The surface this antibody Fv covers on CsoR, a bacterial copper-sensing transcriptional repressor, is almost entirely helical, with a mix of charged, polar and aliphatic side chains. Every pose and outcome here reflects a computed picture of the interface, and none is a lab measurement.

Target sequence: MDSKIVHSPKHKDTLKLIKIAEGHLVGIEKMIESDRYCIDISKQILALIAILKKANTEILKRHLETCVKSAAKGENFDEKIKELESIIEYLSKGRD

Starting Fv: VH: QVQLQESGPGLVKPSQTLSLTCSFSGFSKSDPTDMDGWIRQPSGKGLEWLAYIIGEIAIYYNPSLKSRLTISKDTSKNQVSLKITSVTAADTAVYFCARGEPHPFEYWGQGTLVTVSS VL: DIQMTQSTSSLSASVGDRVTITCRASQRISRHVAWYQQKPGKAVKLLIYYSYMLESGVPSRFSGSGSGTDYTLTISSLQQEDFATYFCQQSYGSFLTFGQGTKLEIK

Predicted structure:
Amino acid sequence: MDSKIVHSPKHKDTLKLIKIAEGHLVGIEKMIESDRYCIDISKQILALIAILKKANTEILKRHLETCVKSAAKGENFDEKIKELESIIEYLSKGRD
Amino acid sequence: QVQLQESGPGLVKPSQTLSLTCSFSGFSKSDPTDMDGWIRQPSGKGLEWLAYIIGEIAIYYNPSLKSRLTISKDTSKNQVSLKITSVTAADTAVYFCARGEPHPFEYWGQGTLVTVSS
Amino acid sequence: DIQMTQSTSSLSASVGDRVTITCRASQRISRHVAWYQQKPGKAVKLLIYYSYMLESGVPSRFSGSGSGTDYTLTISSLQQEDFATYFCQQSYGSFLTFGQGTKLEIK
């Protein structure tokens, strides 16, 4: 029964963005199935990418807030920074 | 604190082009996921979606009106505009602008009445 | 083209009542439904998105449910300020459609 009690999730804003992205993805699928103009399809894909990037940014912002709180308490600062560095490195690799 | 304000002509003659502008204030900055749209409501009738634009690139029109509609956004002025060509009495309605961040529409203007009359 | 049908155009109720407003989609829409409140002279207000998610700042007496083609908005204990017109709206895919609205009136 405790598994059915849903409090506001830590990432409520991210969940909202993911649900919105689901709707846009369905729209893209329908455009492809009906052979819509390819530039219009591409623009919809770019909008979906922007939504997903915003969702990822929200997750990273919450992680950074956790890092700042831990640093203020002297807890696990080096470990939290190392985690963030790995994410930044991953994002930089995608640019290549 | 945030506000959307529609601006329009009030009265338009049949066959002319209806032009509407929505001004945004109180929003911190332009976001490429902002979804700006136009909805209308004829007197005593329901809501009809007309168009939306996501950021500056993804434009969608109500397919029943697509050939007559043009939506555009000027981020430097914080404005979104709608044009409807070849208007008739059926285009008489209250016109709303709305913004979602990005969806559904979280913020709405109060609407502006446009009457199409000879 | 996805049509949204609100079969009840007006509904009478008293303060304190539990009220349910229904909306039916012409096809399955995977919970991509929003609910809006409209009062004369006021901006339209978003209440519920994705069938059941409560918008920030909306009182907890409002709730949404449903899946597939059938969706509901429920007000658990009607307040004086809740007398308004209520619209459902689908966003499955790129095009949006609204139900025709349900006006909630004082009994």
């Amino acid at each position: 029964m405790d598994s059915k009690i849903v409090h506001s999730p830590k990432h409520k804003d991210t969940l909202k963005l993911i649900k919105i992205a689901e709707g846009h993805l369905v729209g893209i699928e329908k455009m492809i199935e009906s052979d819509r103009y390819c530039i219009d399809i591409s623009k919809q894909i770019l909008a979906l990418i922007a939504i997903l990037k915003k969702a990822n940014t929200e997750i990273l912002k919450r992680h950074l807030e956790t890092c700042v709180k831990s640093a203020a308490k002297g807890e696990n600062f080096d470990e939290k920074i190392k985690e963030l560095e790995s994410i930044i490195e991953y994002l930089s690799k995608g640019r290549d | 604190q945030v506000q959307l304000q529609e601006s329009g002509p009030g009265l338009v003659k049949p066959s002319q082009t209806l032009s509407l502008t929505c001004s945004f204030s109180g929003f911190s900055k332009s976001d490429p996921t902002d979804m700006d749209g136009w909805i209308r409501q004829p007197s005593g009738k329901g809501l009809e979606w007309l168009a939306y634009i996501i950021g500056e690139i993804a434009i969608y029109y109500n397919p029943s009106l697509k050939s007559r509609l043009t939506i555009s956004k000027d981020t430097s002025k914080n404005q979104v505009s709608l044009k409807i060509t070849s208007v008739t009495a059926a285009d008489t309605a209250v016109y709303f602008c709305a913004r979602g961040e990005p969806h559904p529409f979280e913020y709405w203007g109060q609407g502006t009445l446009v009457t199409v009359s000879s | 083209d996805i049509q949204m049908t609100q079969s009840t155009s007006s509904l009478s109720a008293s303060v304190g009542d539990r009220v349910t407003i229904t909306c039916r989609a012409s096809q399955r829409i995977s919970r991509h439904v929003a609910w809006y409140q409209q009062k004369p002279g006021k901006a339209v207000k978003l209440l519920i998105y994705y069938s059941y998610m409560l918008e920030s700042g909306v009182p907890s007496r409002f709730s949404g449910s449903g899946s597939g083609t059938d969706y509901t908005l429920t007000i658990s204990s009607l307040q004086q300020e809740d007398f308004a017109t209520y619209f459902c709206q689908q966003s499955y895919g790129s095009f949006l459609t609204f139900g025709q609205g349900t006006k909630l009136e004082i009994k």

HC and LC are the binder's heavy and light chains, each numbered sequentially rather than by an antibody scheme. Each mutant is made from, and compared with, the best design so far, called the parent.

Once HC Ala58Trp is in the sequence, predicted affinity is lower. This puts a bulky ring in place of a methyl group in CDR-H2, but neither version settles into a reliable pose, so no particular contact can be blamed.

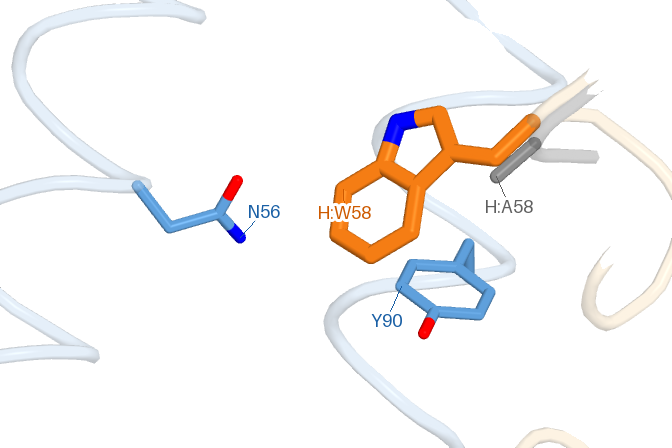
HC Ala58Trp with the old binder laid onto the new pose, showing the old side chain in gray, the new one in orange, and target Asn56 and Tyr90 in blue. These views use one predicted model apiece and draw its polar contacts as dashes; the text goes by what most predictions agree on, which may be fewer bonds.

The Fv carrying HC Asp31Asn underperforms the parent in modelled binding. The edit removes a negative charge from CDR-H1 while roughly keeping the shape. The charge may matter, though the docking remains too uncertain to say how.

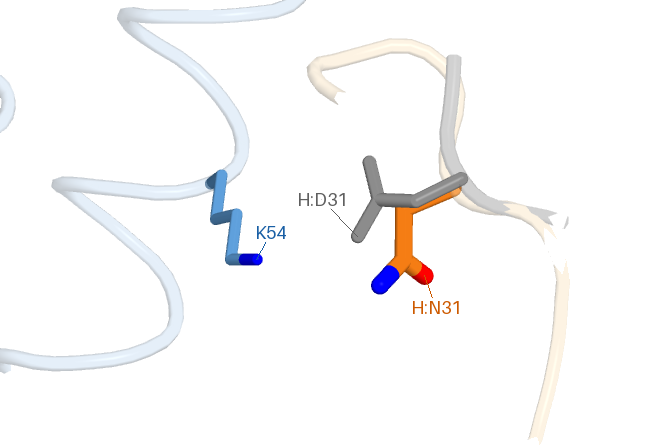
HC Asp31Asn, shown with target Lys54.

The HC Ala58Ser mutant is one to drop, as it is predicted to bind worse. Even adding a small hydroxyl here is unfavorable, again with no trustworthy pose to explain it.

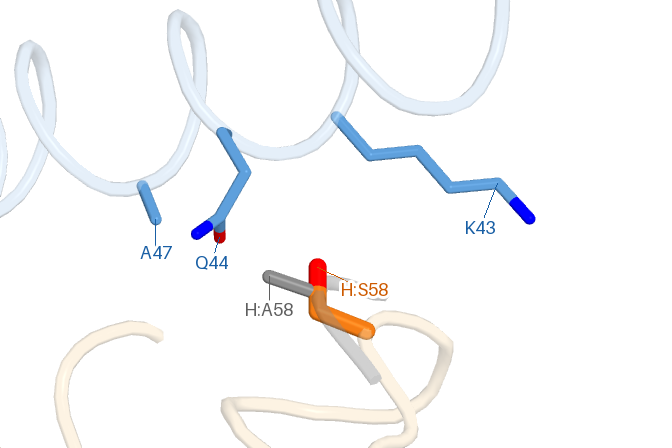
HC Ala58Ser, shown with target Lys43, Gln44 and Ala47.

Set against the parent, LC Tyr92His is judged about equivalent in predicted binding. Swapping one ring for a smaller one in CDR-L3 leaves the pose unresolved, and the starting design remains the parent.

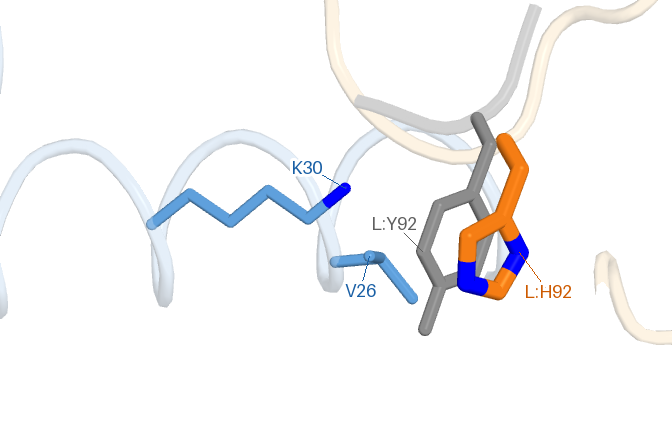
LC Tyr92His, shown with target Val26 and Lys30.

With LC Ser94Lys in place, affinity is expected to fall. A long cationic side chain in CDR-L3 may be a poor match for a surface with many lysines of its own, but without a dependable pose that is only a guess.

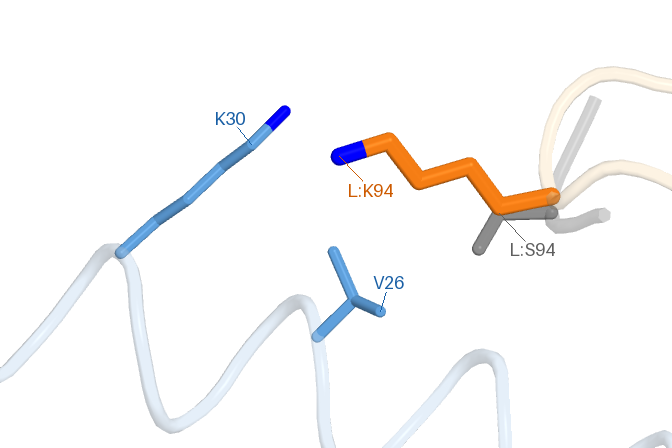
LC Ser94Lys with the old binder laid onto the new pose, shown with target Val26 and Lys30.

The binder carrying HC Tyr60Asn outperforms the parent in predicted binding by a wide margin. The complex now has a well-defined pose, in which this CDR-H2 asparagine hydrogen-bonds to target Arg36. Plausibly a short amide fits where the large phenol could not, although there is no reliable earlier pose to compare. This mutant becomes the parent.

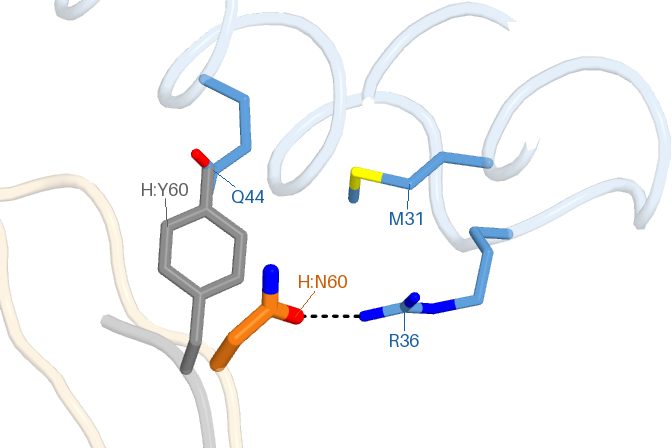
HC Tyr60Asn, shown with target Met31, Arg36 and Gln44.

LC Gln27Glu + LC Ser94Leu is a keeper, predicted to bind better. LC position 27, in CDR-L1, only grazes target Lys30 before and after. At LC position 94, serine lies against target Gly27 and Met31, and leucine keeps both while reaching target His24 and Gln44. Two hydrogen bonds also appear: HC Asn60 to target Gln44, and LC Gly93 to target Gly23, backbone to backbone. Fuller packing by leucine looks the likelier cause, but neither edit is tested alone. Both carry forward.

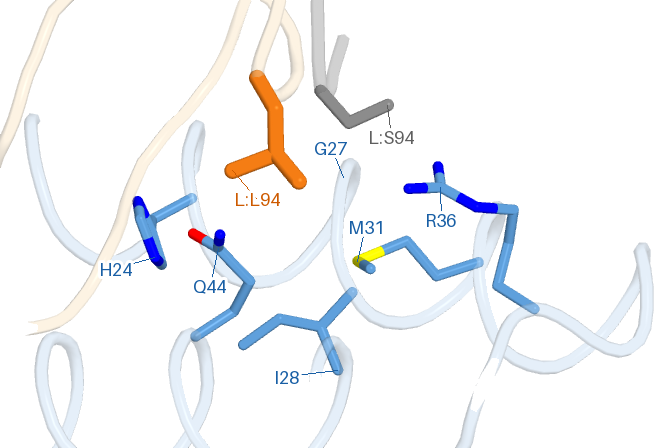
LC Ser94Leu, shown with target His24, Gly27, Ile28, Met31, Arg36 and Gln44.

Compared with this new parent, HC Glu101Asp comes out about even in computed binding. The CDR-H3 glutamate only brushes target Lys54, whereas aspartate forms a salt bridge with it. Meanwhile the bridge from LC Glu55 to target Lys16 disappears, so gain and loss may offset each other. The edit is not kept.

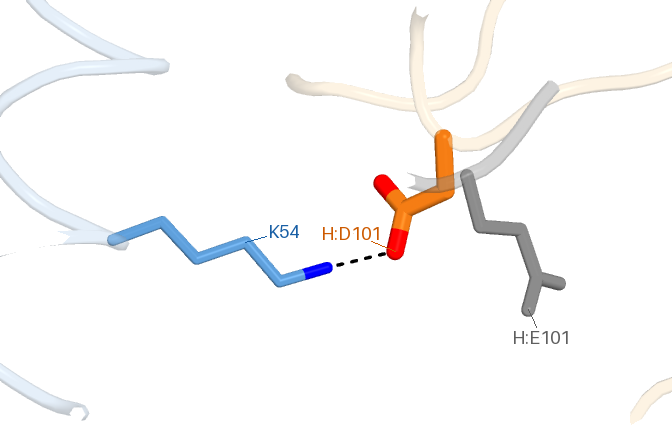
HC Glu101Asp, shown with target Lys54.

Once LC Tyr50Arg goes in, predicted affinity drops. The CDR-L2 tyrosine both rests against target Lys19 and hydrogen-bonds to it. Arginine finds a salt bridge with target Glu22, but brings its positive charge close to that same lysine. Elsewhere the LC gains contacts with target Lys30 and Arg36, and HC Lys66 no longer sits near the like charge of target Arg36, yet HC Ile59 and Asn60 lose their hydrogen bonds to target Gln44. The new repulsion and lost bonds apparently outweigh the gains.

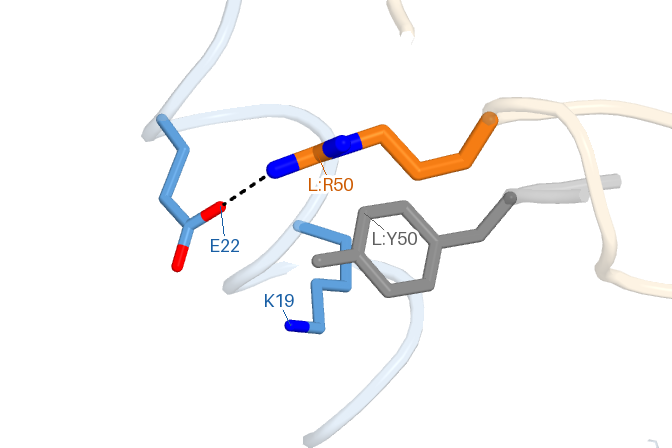
LC Tyr50Arg, shown with target Lys19 and Glu22.

The Fv with HC Thr33Val roughly matches the parent in modelled binding and is set aside. Valine has nearly threonine's shape and keeps the CDR-H1 packing against target Ala50, Ile51 and Lys54. The hydrogen bond to that lysine goes, as does the bridge from LC Glu55 to target Lys16. Shape seems to count for more here than the hydroxyl.

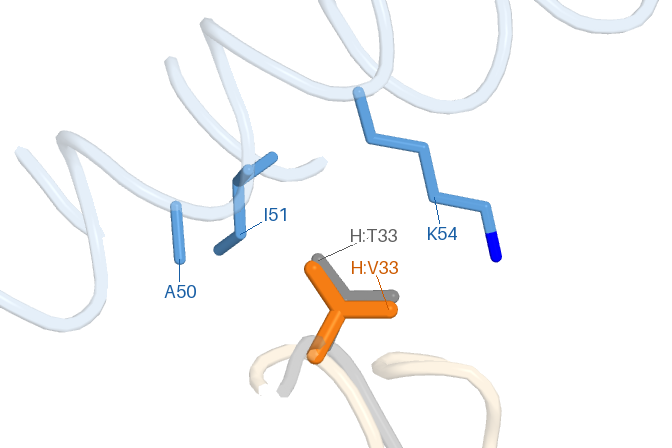
HC Thr33Val, shown with target Ala50, Ile51 and Lys54.

HC Ser30Thr + LC Arg31Gly brings no real gain or loss in predicted binding. Neither position holds a consistent target contact before or after, which fits the flat result. The bridge from LC Glu55 to target Lys16 drops out again without evident cost, and the parent stays.

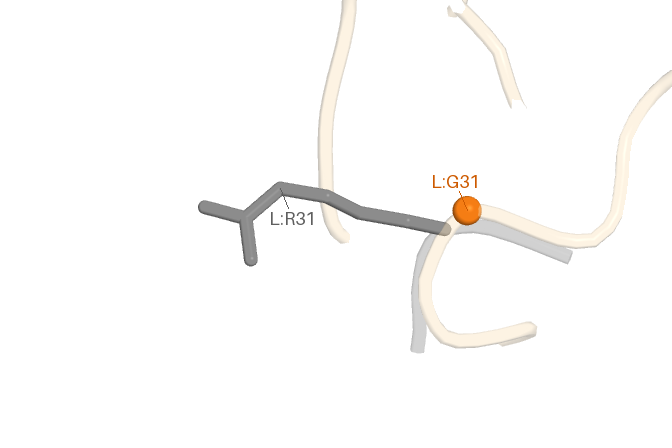
LC Arg31Gly, with no target residue near enough to draw.

Weighed against the parent, HC Ile54Leu + HC Pro102Gln is predicted to bind worse. Either isomer at HC position 54 sits against target Ala47. In CDR-H3, proline lightly touches target Leu17 and Ile20, while glutamine lies against target Lys16 instead. Losing a rigid, nonpolar residue beside a hydrophobic patch could explain the result, but the two edits cannot be separated.

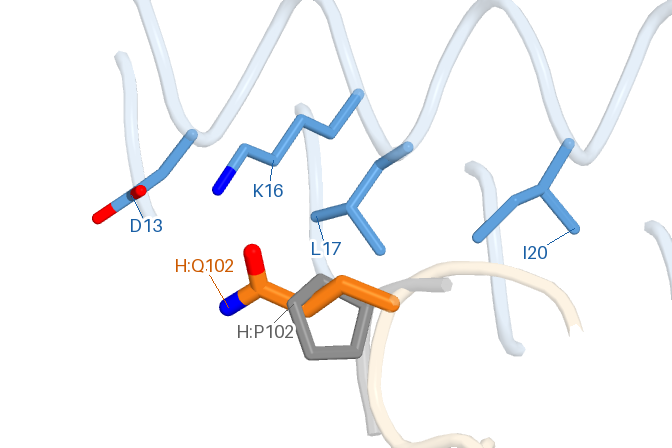
HC Pro102Gln, shown with target Asp13, Lys16, Leu17 and Ile20.

With LC Leu94Trp in the sequence, expected affinity is far lower. Tryptophan still covers target Gly27 and Met31, but trades target His24 and Gln44 for Lys30 and Arg36. Hydrogen bonds are lost from HC Asn60 to target Gln44, from LC Gly93 to target Gly23, and from the LC Leu54 backbone to target Lys12. The indole is probably too large for the space leucine fills and shifts the wider interface.

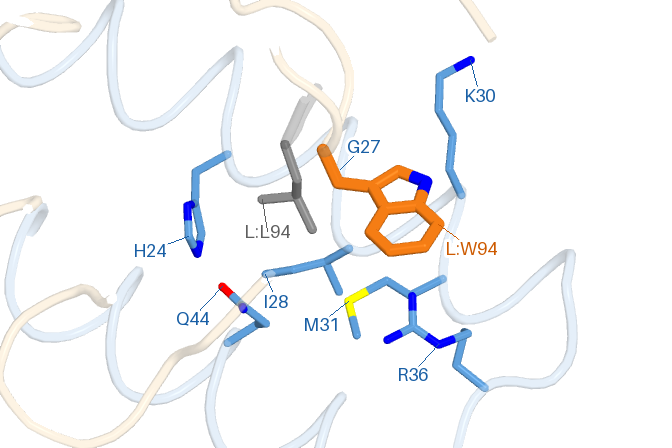
LC Leu94Trp, shown with target His24, Gly27, Lys30, Met31, Arg36 and Gln44.

The binder carrying HC Ala58Ser + LC Gly93Gln falls short of the parent in predicted binding. Serine replaces alanine's packing against target Gln44 with a hydrogen bond. Glutamine leans on target Lys30, but the backbone bond that glycine makes to target Gly23 is gone, perhaps because such a close approach leaves no room for a side chain. Either edit could contribute, since the serine alone is also unfavorable in the starting design.

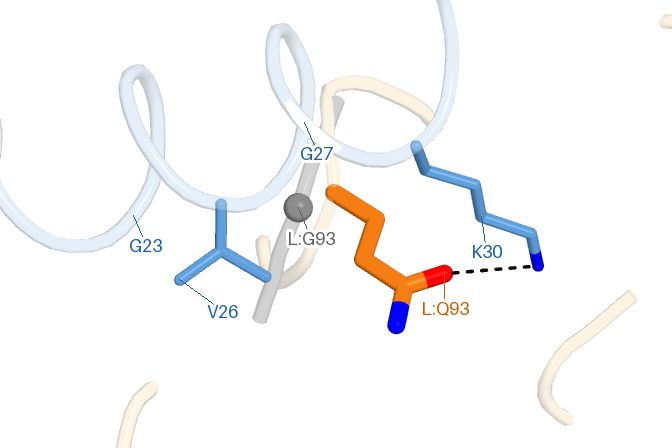
LC Gly93Gln, shown with target Gly23, Val26, Gly27 and Lys30.

HC Pro104Leu is one to keep, with better predicted binding. Proline makes no lasting target contact, while leucine reaches from CDR-H3 onto target Ile20. Its neighbors engage too: HC Glu101 forms a salt bridge with target Lys54, and HC His103 hydrogen-bonds to target His24. The gain likely combines hydrophobic burial with a better-seated loop, and this becomes the parent.

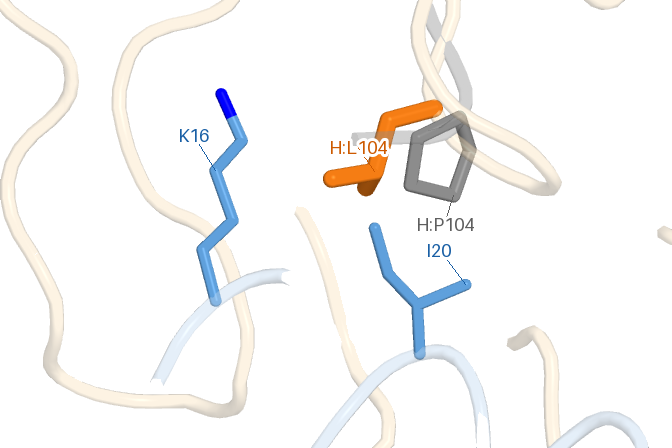
HC Pro104Leu, shown with target Lys16 and Ile20.

Against that parent, LC Tyr49His is judged about equal in computed binding. Both rings at this framework position lie against target Lys16, so the smaller one seems adequate. Tyrosine stays.

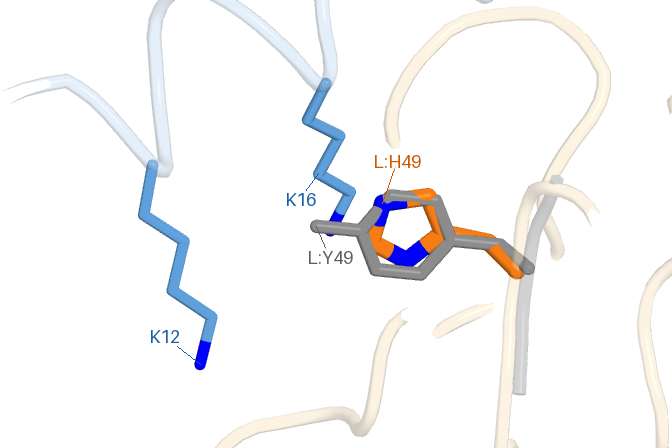
LC Tyr49His, shown with target Lys12 and Lys16.

The best design overall carries HC Tyr60Asn + HC Pro104Leu + LC Gln27Glu + LC Ser94Leu. It is predicted to bind far better than the start, with a confidently modelled interface.

Final Fv: VH: QVQLQESGPGLVKPSQTLSLTCSFSGFSKSDPTDMDGWIRQPSGKGLEWLAYIIGEIAINYNPSLKSRLTISKDTSKNQVSLKITSVTAADTAVYFCARGEPHLFEYWGQGTLVTVSS VL: DIQMTQSTSSLSASVGDRVTITCRASERISRHVAWYQQKPGKAVKLLIYYSYMLESGVPSRFSGSGSGTDYTLTISSLQQEDFATYFCQQSYGLFLTFGQGTKLEIK

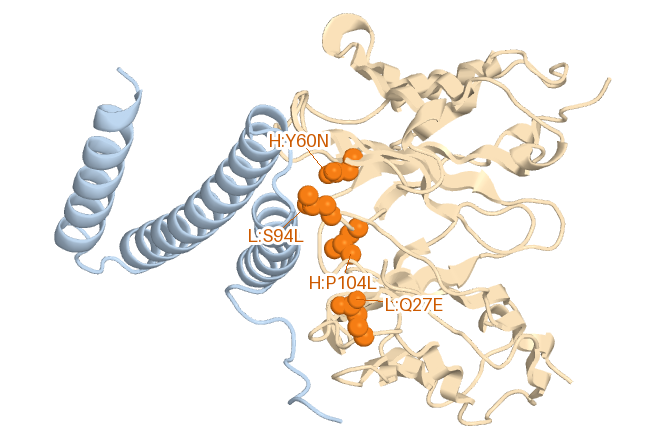
The whole final complex, with the target in pale blue, the binder in pale orange, and side chains that differ from the start as orange spheres.

For a binder to this face of CsoR, the predictions favor a close fit around target Gly23, Gly27, Met31 and Gln44. That means a compact hydrogen-bonding asparagine at HC 60, alanine at HC 58, a medium aliphatic residue such as leucine at LC 94, and probably glycine at LC 93. Target Ile20 is best met by nonpolar CDR-H3 residues, with leucine at HC 104 and probably proline at HC 102.

Around that center, the predictions favor tyrosine at LC 50 against target Lys19, a ring at LC 49 against target Lys16, and a small branched residue at HC 33. They also favor acids at HC 31 and HC 101, both of which pair with target Lys54 in the final model. They argue against large aromatics at HC 58, HC 60 and LC 94, serine at HC 58, removing the charge at HC 31, and positive charge at LC 50 or LC 94.